# Changing a nanobody at its interface with a CRM domain

The target is a CRM domain-containing protein from Bacilli.

Target sequence: MLTGKQKHYLRGLAQTTKPLFQLGKNGLSEAYFEQIEEAIEKRELIKINLLQTTEVTVDELANFLKQHDNRIEIAQKIGRTLVIYKASRKEKYQKISTIVTKLGR

Starting nanobody, numbered sequentially rather than by an antibody scheme: QVQLQESGGGLVQAGGSLRLSCAVSGSTSGVAAYGWYRQAPGKQREFVASITSRGRTFYRDSVKGRFTISRDNAKNTVYLQMNSLKPEDTAVYYCNALVQSAEDSNTYYRYWGQGTQVTVSS

Predicted starting complex, target first:
């Protein structure tokens, strides 16, 4: 569970983060989740853009991700854009999470 | 806060069917989705199916076409219809509610039932 300070920090980073993933007509699937999981393990913060071709809402995308991995945190929802955060389990990728952890203390 | 109680588990032969029920009580304010998860001995709990408050459903690939999640708002009950059951479906099945915080729409809480055992014999 992220604190207000942690969320504020992540939202600041999100402003300069380019979308890494799209969600389009193919919708949500286990394969889609696996792609997200592999990416967020390395990047810790990713931005997903929902294309006009999908019927999935930002809230439904957030629900789907939280249901598959409770360690995924929702940093921001703006329009058709979702920003998610997850602390990496691998030390070499722990850059954002190093700062986020210090802010929660 | 929301409370969940599963029922309908039991012993069934392979190829058979079961219908699990999840009785929902307490406050349902902010519930974004209900789901079913399962856990076999020695394994991690895994996602099976979910239904959003708008009625959109998602399924684990291995159960798609065999299992159906549904909700009866009048009865405050979430169902999992399980058809064409296989021995690998043997697990404790848990009902879950994903609740969105009223104070912060980016914060979610998860609530669990106690589980119901499903055993599929050859």
């Amino acid at each position: 569970m992220l604190t207000g300070k942690q969320k504020h920090y992540l939202r600041g980073l999100a402003q300069t983060t380019k979308p890494l993933f799209q969600l389009g007509k193919n919708g949500l699937s286990e394969a889609y989740f696996e792609q997200i999981e592999e990416a967020i393990e390395k990047r810790e913060l990713i931005k997903i853009n929902l294309l006009q071709t999908t019927e999935v809402t930002v809230d439904e995308l957030a629900n789907f991700l939280k249901q598959h991995d409770n360690r995924i945190e929702i940093a921001q929802k703006i329009g058709r854009t979702l920003v998610i955060y997850k602390a990496s389990r691998k030390e070499k990728y722990q850059k954002i999470s190093t700062i986020v952890t210090k802010l929660g203390r | 806060q929301v409370q969940l109680q599963e029922s309908g588990g039991g012993l069934v032969q392979a190829g058979g069917s079961l219908r699990l029920s999840c009785a929902v009580s307490g406050s349902t304010s902010g519930v974004a989705a209900y789901g079913w998860y399962r856990q076999a001995p020695g394994k991690q709990r895994e996602f099976v199916a979910s239904i959003t408050s708008r009625g959109r459903t998602f399924y684990r690939d291995s159960v798609k076409g065999r299992f159906t999640i549904s909700r009866d708002n009048a009865k405050n009950t979430v169902y999992l219809q399980m058809n064409s059951l296989k021995p690998e479906d043997t697990a404790v099945y848990y009902c879950n509610a994903l609740v969105q915080s009223a104070e912060d729409s980016n914060t979610y809480y998860r609530y669990w039932g106690q589980g119901t055992q499903v055993t599929v014999s050859s």

The structures and binding effects described here may be plausible, but all are computed and none is measured.

## CDR2 and CDR3

The first mutant, T52K+R56I+N106I, makes the modelled interaction much weaker. In the starting binder, CDR2 residues Thr52 and Arg56 hold target Glu60 by a hydrogen bond and a salt bridge, while Asn106 in CDR3 bonds to the backbone of target Ala75. The mutant cannot be placed reliably on the target, so its contacts are unknown and no single change can be blamed. The starting design remains the template, the best design so far, on which the next mutant is built.

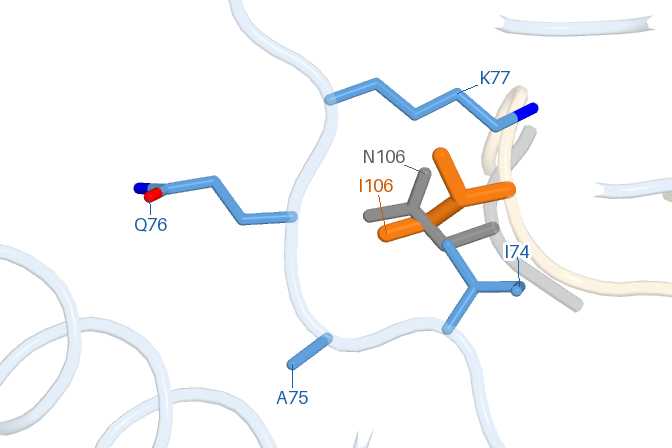
N106I, with the mutant laid onto the template's pose, showing the old side chain in gray, the new one in orange and target Ile74 to Lys77 in blue. These views use one predicted model apiece and draw its polar contacts as dashes; the text follows the consensus of the predictions, so the two can differ.

With Y108V in CDR3, the modelled interaction gets much weaker, and the change is dropped. Binder Tyr108 lies against target Lys66 and Ile74 and hydrogen-bonds to Lys77, spanning a helix and a strand. Valine keeps no stable contact, and binder Leu98 also shifts from target Lys66 to Gln67. A short, branched side chain probably cannot cover the distance that the ring does.

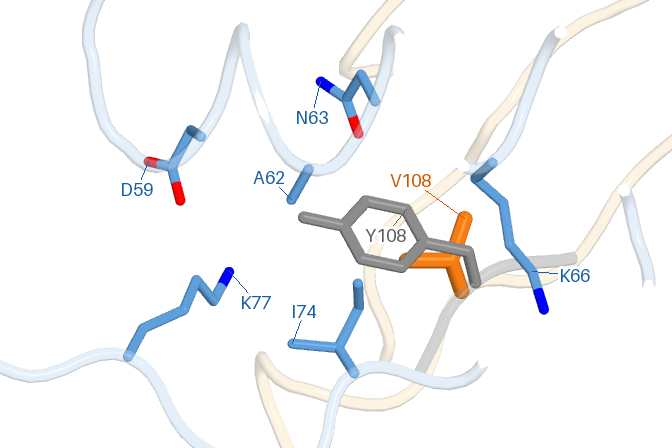
Y108V beside target Lys66, Ile74 and Lys77.

S105W, in the same loop, greatly weakens the modelled interaction and is not kept. Binder Ser105 hydrogen-bonds to target Lys77 through its backbone, which might suggest that any side chain would do. Yet the tryptophan mutant has no dependable binding position. Its bulky ring may crowd the interface or reshape the loop, though there are no contacts to confirm either idea.

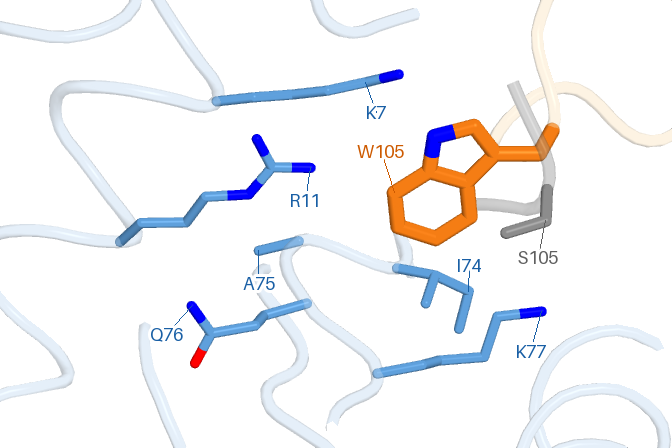
S105W with target Lys7, Arg11 and Ile74 to Lys77.

T52S in CDR2 gives a stronger modelled interaction, and this mutant becomes the template. Binder Thr52 hydrogen-bonds to target Glu60, whereas serine only grazes it, so the contacts do not explain the gain. Serine keeps the hydroxyl and sheds a methyl group, which could let the loop settle more easily against the target helix.

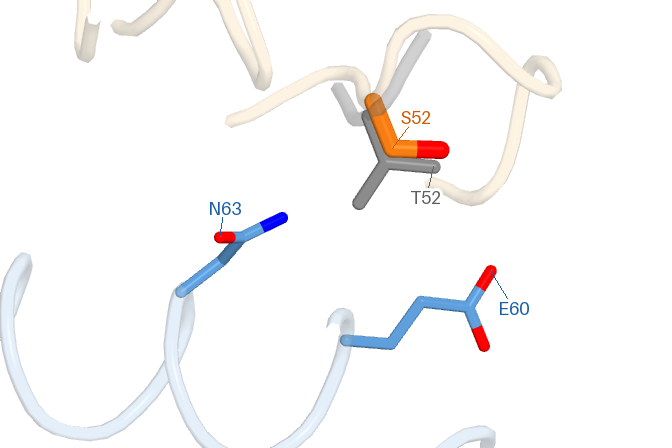
T52S next to target Glu60 and Asn63.

## CDR3 and the target strand

The modelled interaction becomes much weaker with Y108T, so the template keeps its tyrosine. Binder Tyr108 here rests on target Ala62, Lys66 and Ile74 and bonds to Lys77. Threonine merely brushes target Met1 and Lys66, and binder Phe58 and Leu98 lose some packing too. A hydroxyl alone seems insufficient without the ring that gives it reach and a broad packing surface.

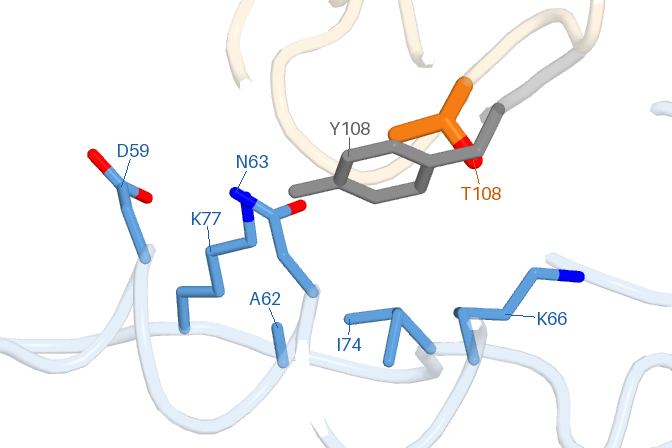
Y108T among target Ala62, Lys66, Ile74 and Lys77.

N106T strengthens the modelled interaction and joins T52S in the template. Binder Asn106 touches target Ile74 and bonds to the backbone of Ala75. Threonine gives up that bond, but packs against target Ile74 and Gln76 and hydrogen-bonds to Lys7 and Arg11. Its mixed character probably suits the spot: the hydroxyl can accept bonds from the basic helix residues while its carbon atoms lie along the strand.

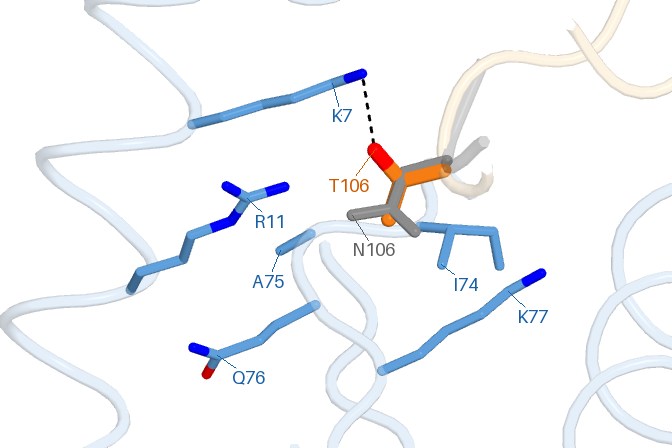
N106T with target Lys7, Arg11, Ile74 and Gln76.

Y108N leaves the modelled interaction much weaker and is discarded. The packing of binder Tyr108 against target Lys66 and Ile74, and its bond to Lys77, give way to glancing contact with Met1 and Ile74. Nonpolar, hydroxyl and amide replacements have now fared alike. All are smaller than tyrosine and lack a ring, which points to size and shape as the likely requirement.

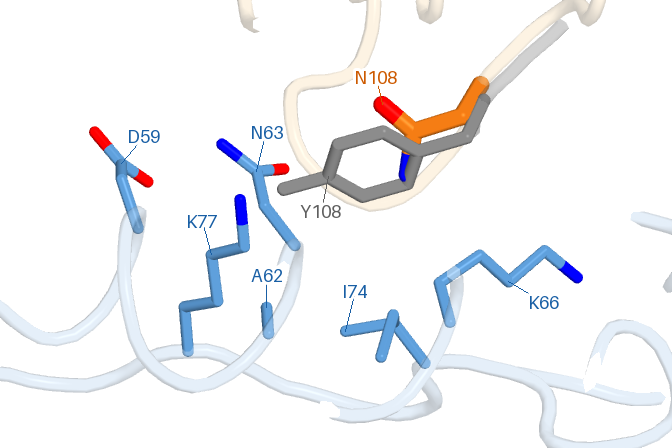
Y108N near target Lys66, Ile74 and Lys77.

## The Glu60 helix and the target's N-terminal region

Under R56L in CDR2, the modelled interaction is about the same, and the template retains arginine. Binder Arg56 forms a salt bridge with target Glu60, bonds to the backbone of Glu55 and leans on Val56. Leucine only packs against Glu60. However, binder Ser52 gains a hydrogen bond to target Glu60, and binder Arg54 gains one to the Glu55 backbone. These neighbours may make up for the loss, so a well-connected residue need not be indispensable.

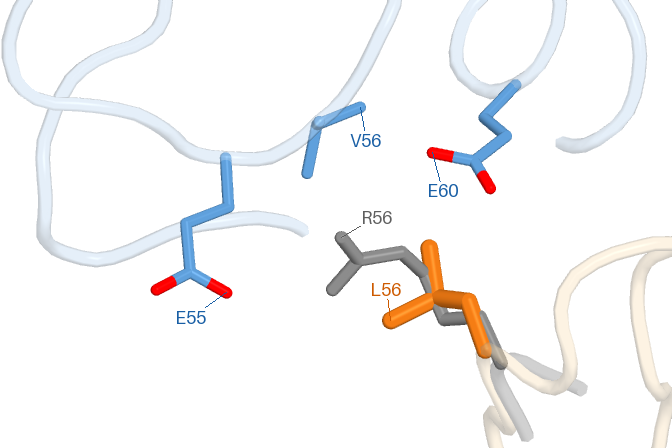
R56L beside target Glu55, Val56 and Glu60.

The CDR3 mutant T106A+T107L+Y109E has a much weaker modelled interaction and is set aside. In the template, binder Thr106 bonds to target Lys7 and Arg11, Thr107 bonds to Lys7, and both Thr107 and Tyr109 touch target Met1. The changes remove the threonine hydroxyls and put a charge where a ring met methionine. Any of these could be costly, but the mutant yields no trustworthy pose, and the effects cannot be separated.

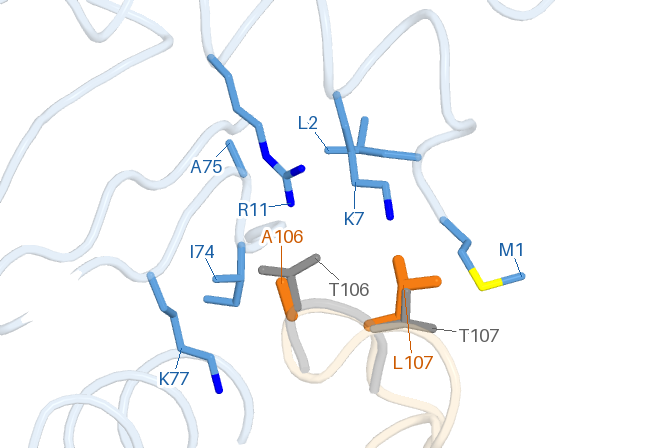
T106A+T107L with target Met1, Lys7, Arg11 and Ile74.

With A32S+T107N+R110N, the modelled interaction gets stronger, and all three changes enter the template. In CDR1, binder Ala32 hardly reaches target Asn63, whereas Ser32 hydrogen-bonds to it through both backbone and side chain. In CDR3, Asn107 preserves threonine's contacts with target Met1 and Lys7, and Asn110 keeps arginine's bond to target Asn70 without its packing. Binder Ala33 also meets target Asn63, and Ser52 engages target Glu60. The new bonds to the Asn63 amide are an attractive explanation, but no mutant isolates A32S.

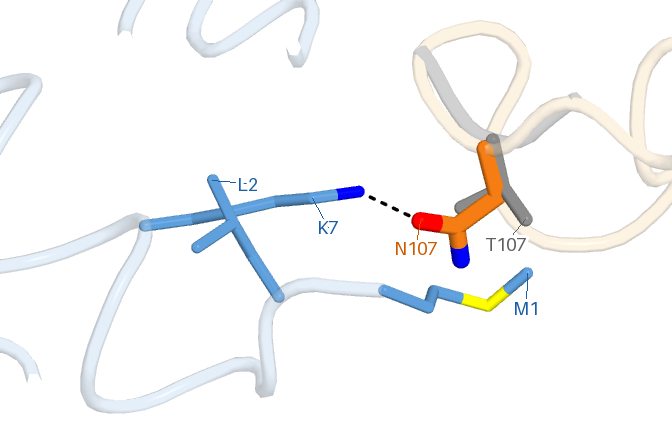
T107N next to target Met1, Leu2 and Lys7.

S105D makes little difference to the modelled interaction, so serine stays. Binder Asp105 keeps the backbone hydrogen bond to target Lys77, and its carboxylate forms no salt bridge. Placing an acid near a lysine does not guarantee that they pair. Set beside the tryptophan result, this suggests that the position tolerates a compact side chain and contributes mainly through its backbone.

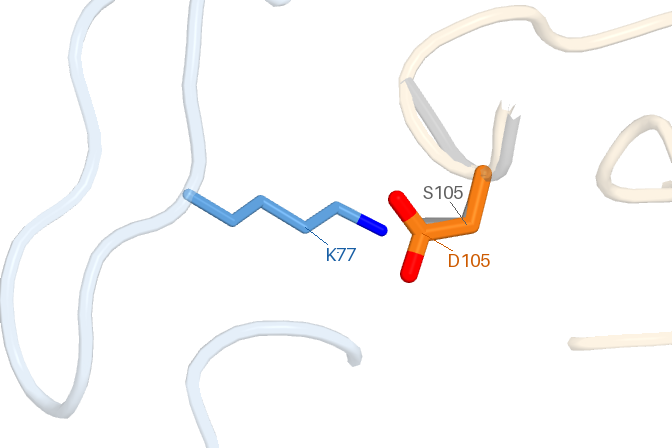
S105D beside target Lys77.

For S32V+S52R+T106I, which spans all three CDRs, the modelled interaction is much weaker, and the template stands. Each change removes a hydroxyl from a hydrogen-bonding binder residue: Ser32 at target Asn63, Ser52 at Glu60, and Thr106 at Lys7 and Arg11. Arginine might seem a natural partner for Glu60, but it may be too long for this site. With no reliable placement of the mutant, the cause remains uncertain.

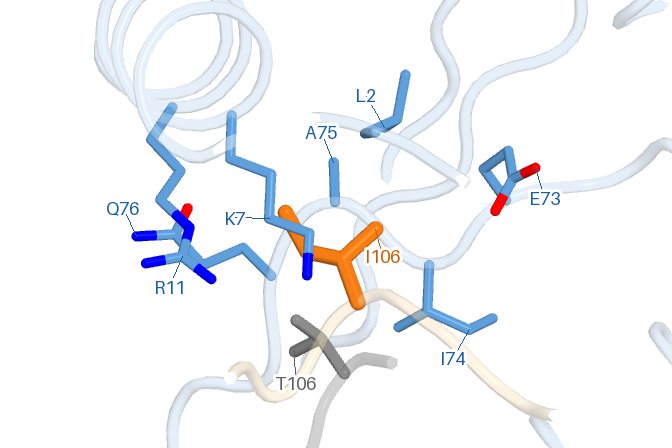
T106I, with the mutant laid onto the template's pose, near target Lys7, Arg11, Ile74 and Gln76.

R56L, made on the current template, leaves the modelled interaction essentially unchanged and is not adopted. Leucine again packs against target Glu60 while giving up the salt bridge, the Glu55 backbone bond and the Val56 contact. This time nothing is gained elsewhere. Binder Ser52 and Arg54 already engage this acidic patch, which may be why Arg56 can be spared.

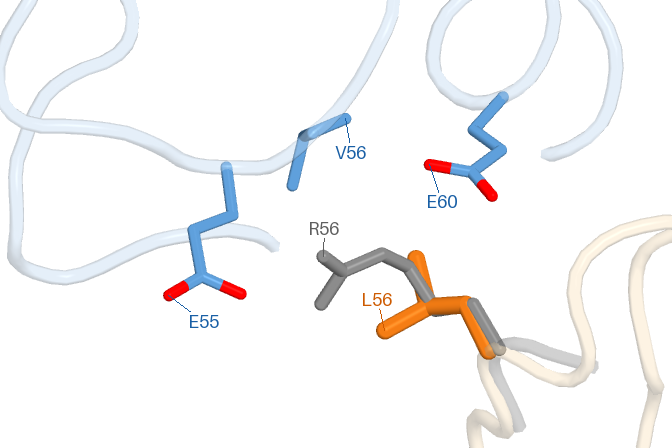
R56L with target Glu55, Val56 and Glu60.

## Across the target's helices and strand

S50G+D104F+N110D weakens the modelled interaction sharply and is not carried forward. In CDR2, glycine loses the hydrogen bond from binder Ser50 to target Gln67, although the backbone of binder Tyr34 picks one up. In CDR3, phenylalanine trades the salt bridges of Asp104 with target Lys7 and Arg11 for a faint touch on Lys77, and Asp110 loses the bond to target Asn70. The missing charge pairing is a plausible cause, but every change here removes a polar contact.

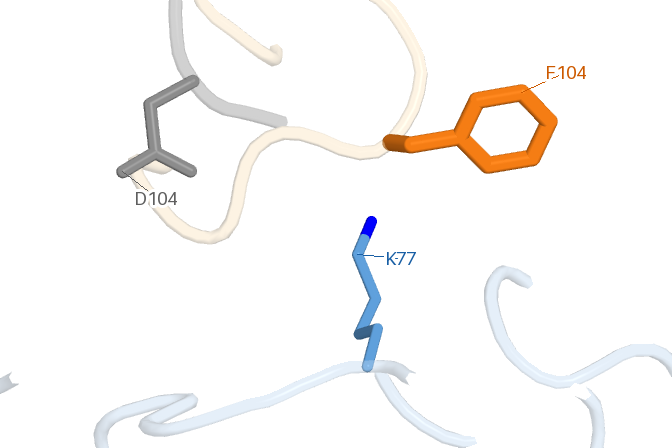
D104F near target Lys77, with the template laid onto the mutant's pose.

The CDR2 mutant S52L+R56H+F58I gives a weaker modelled interaction, leaving the template in place. Binder Leu52 packs against target Glu60 and Asn63 but cannot make serine's hydrogen bond, and His56 scarcely reaches Glu60. Binder Phe58 covers target Leu28, Ser29, Phe64 and His68, of which isoleucine retains only Phe64. Since losing Arg56 was tolerated with leucine, the missing ring or hydroxyl may matter more, though histidine is not tested alone.

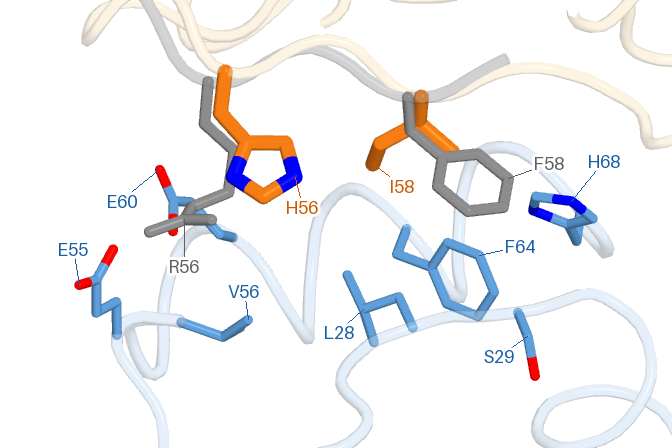
R56H+F58I with target Leu28, Ser29, Glu60, Phe64 and His68.

After S32T in CDR1, the modelled interaction holds roughly steady, and the template keeps serine. Binder Thr32 preserves the backbone and side-chain hydrogen bonds to target Asn63 and adds packing there. Elsewhere, binder Arg54 loses its bond to target Glu55, and Thr106 its contact with target Lys77. Either small hydroxyl residue appears to suit this position, with no net benefit from the extra methyl group.

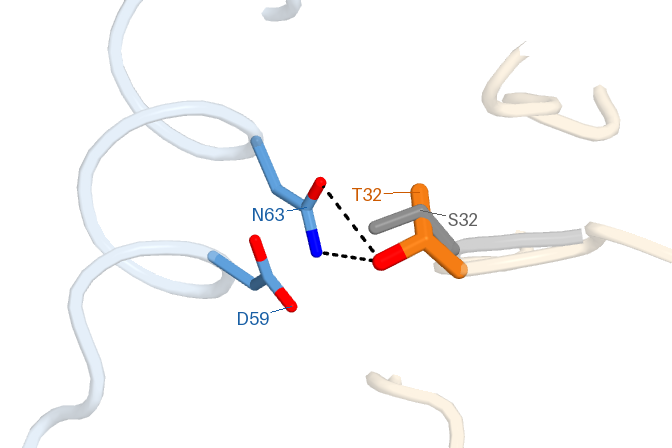
S32T next to target Asp59 and Asn63.

With R56K+S105A+T106I, the modelled interaction gets weaker, and the changes are dropped. Binder Lys56 touches target Glu60 without arginine's salt bridge, while Ala105 keeps the backbone bond to target Lys77. Binder Ile106 lies against target Lys7 and the strand but lacks threonine's bonds to Lys7 and Arg11. Binder Asn107 also loses its bond to Lys7, and Phe58 some of its packing. Every mutant that replaces Thr106 fares worse, which suggests that its hydroxyl matters, although each carries other changes too.

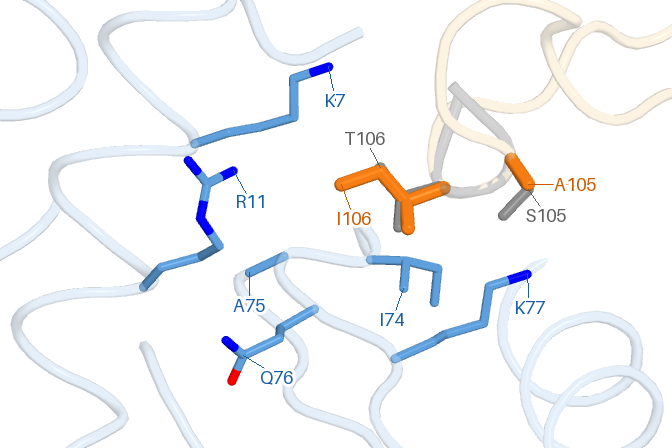
S105A+T106I with target Lys7, Arg11 and Ile74 to Lys77.

## The whole interface

The best design is A32S+T52S+N106T+T107N+R110N. Its modelled interaction is much stronger than that of the starting nanobody, and its interface is predicted with confidence.

Final sequence: QVQLQESGGGLVQAGGSLRLSCAVSGSTSGVSAYGWYRQAPGKQREFVASISSRGRTFYRDSVKGRFTISRDNAKNTVYLQMNSLKPEDTAVYYCNALVQSAEDSTNYYNYWGQGTQVTVSS

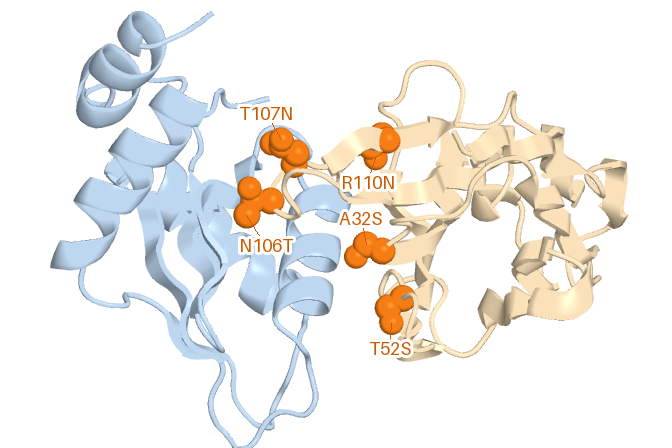
The final complex, with the target in pale blue, the binder in pale orange and the side chains that differ from the start as orange spheres.

The predictions favor a binder that lays aromatic rings on the target and surrounds them with compact polar side chains. The clearest requirement is binder Tyr108, reaching from the target helix at Lys66 to the strand at Ile74 and Lys77. Binder Phe58 appears to play a similar part around target Phe64 and His68, on less direct evidence. Framework residues Tyr37 and Phe47 also meet the target at Gln67, but are never varied.

At target Lys7 and Arg11, the predictions favor threonine at binder position 106 and, more tentatively, an acid at 104. Along the helix bearing target Glu60, Asn63 and Gln67, they favor small hydroxyl residues on the binder: serine at 52, serine or threonine at 32, and possibly serine at 50. Asparagine maintains the hydrogen bonds at binder positions 107 and 110. There is some freedom at 56, which accepts arginine or leucine, and at 105, which accepts serine or aspartate.

For predicted binding, the changes most clearly to avoid are shrinking Tyr108 and putting a side chain as bulky as tryptophan at 105. The combined mutants also argue against large residues at 52, and against trading the binder's polar contacts with target Lys7 and Arg11 for purely hydrophobic ones.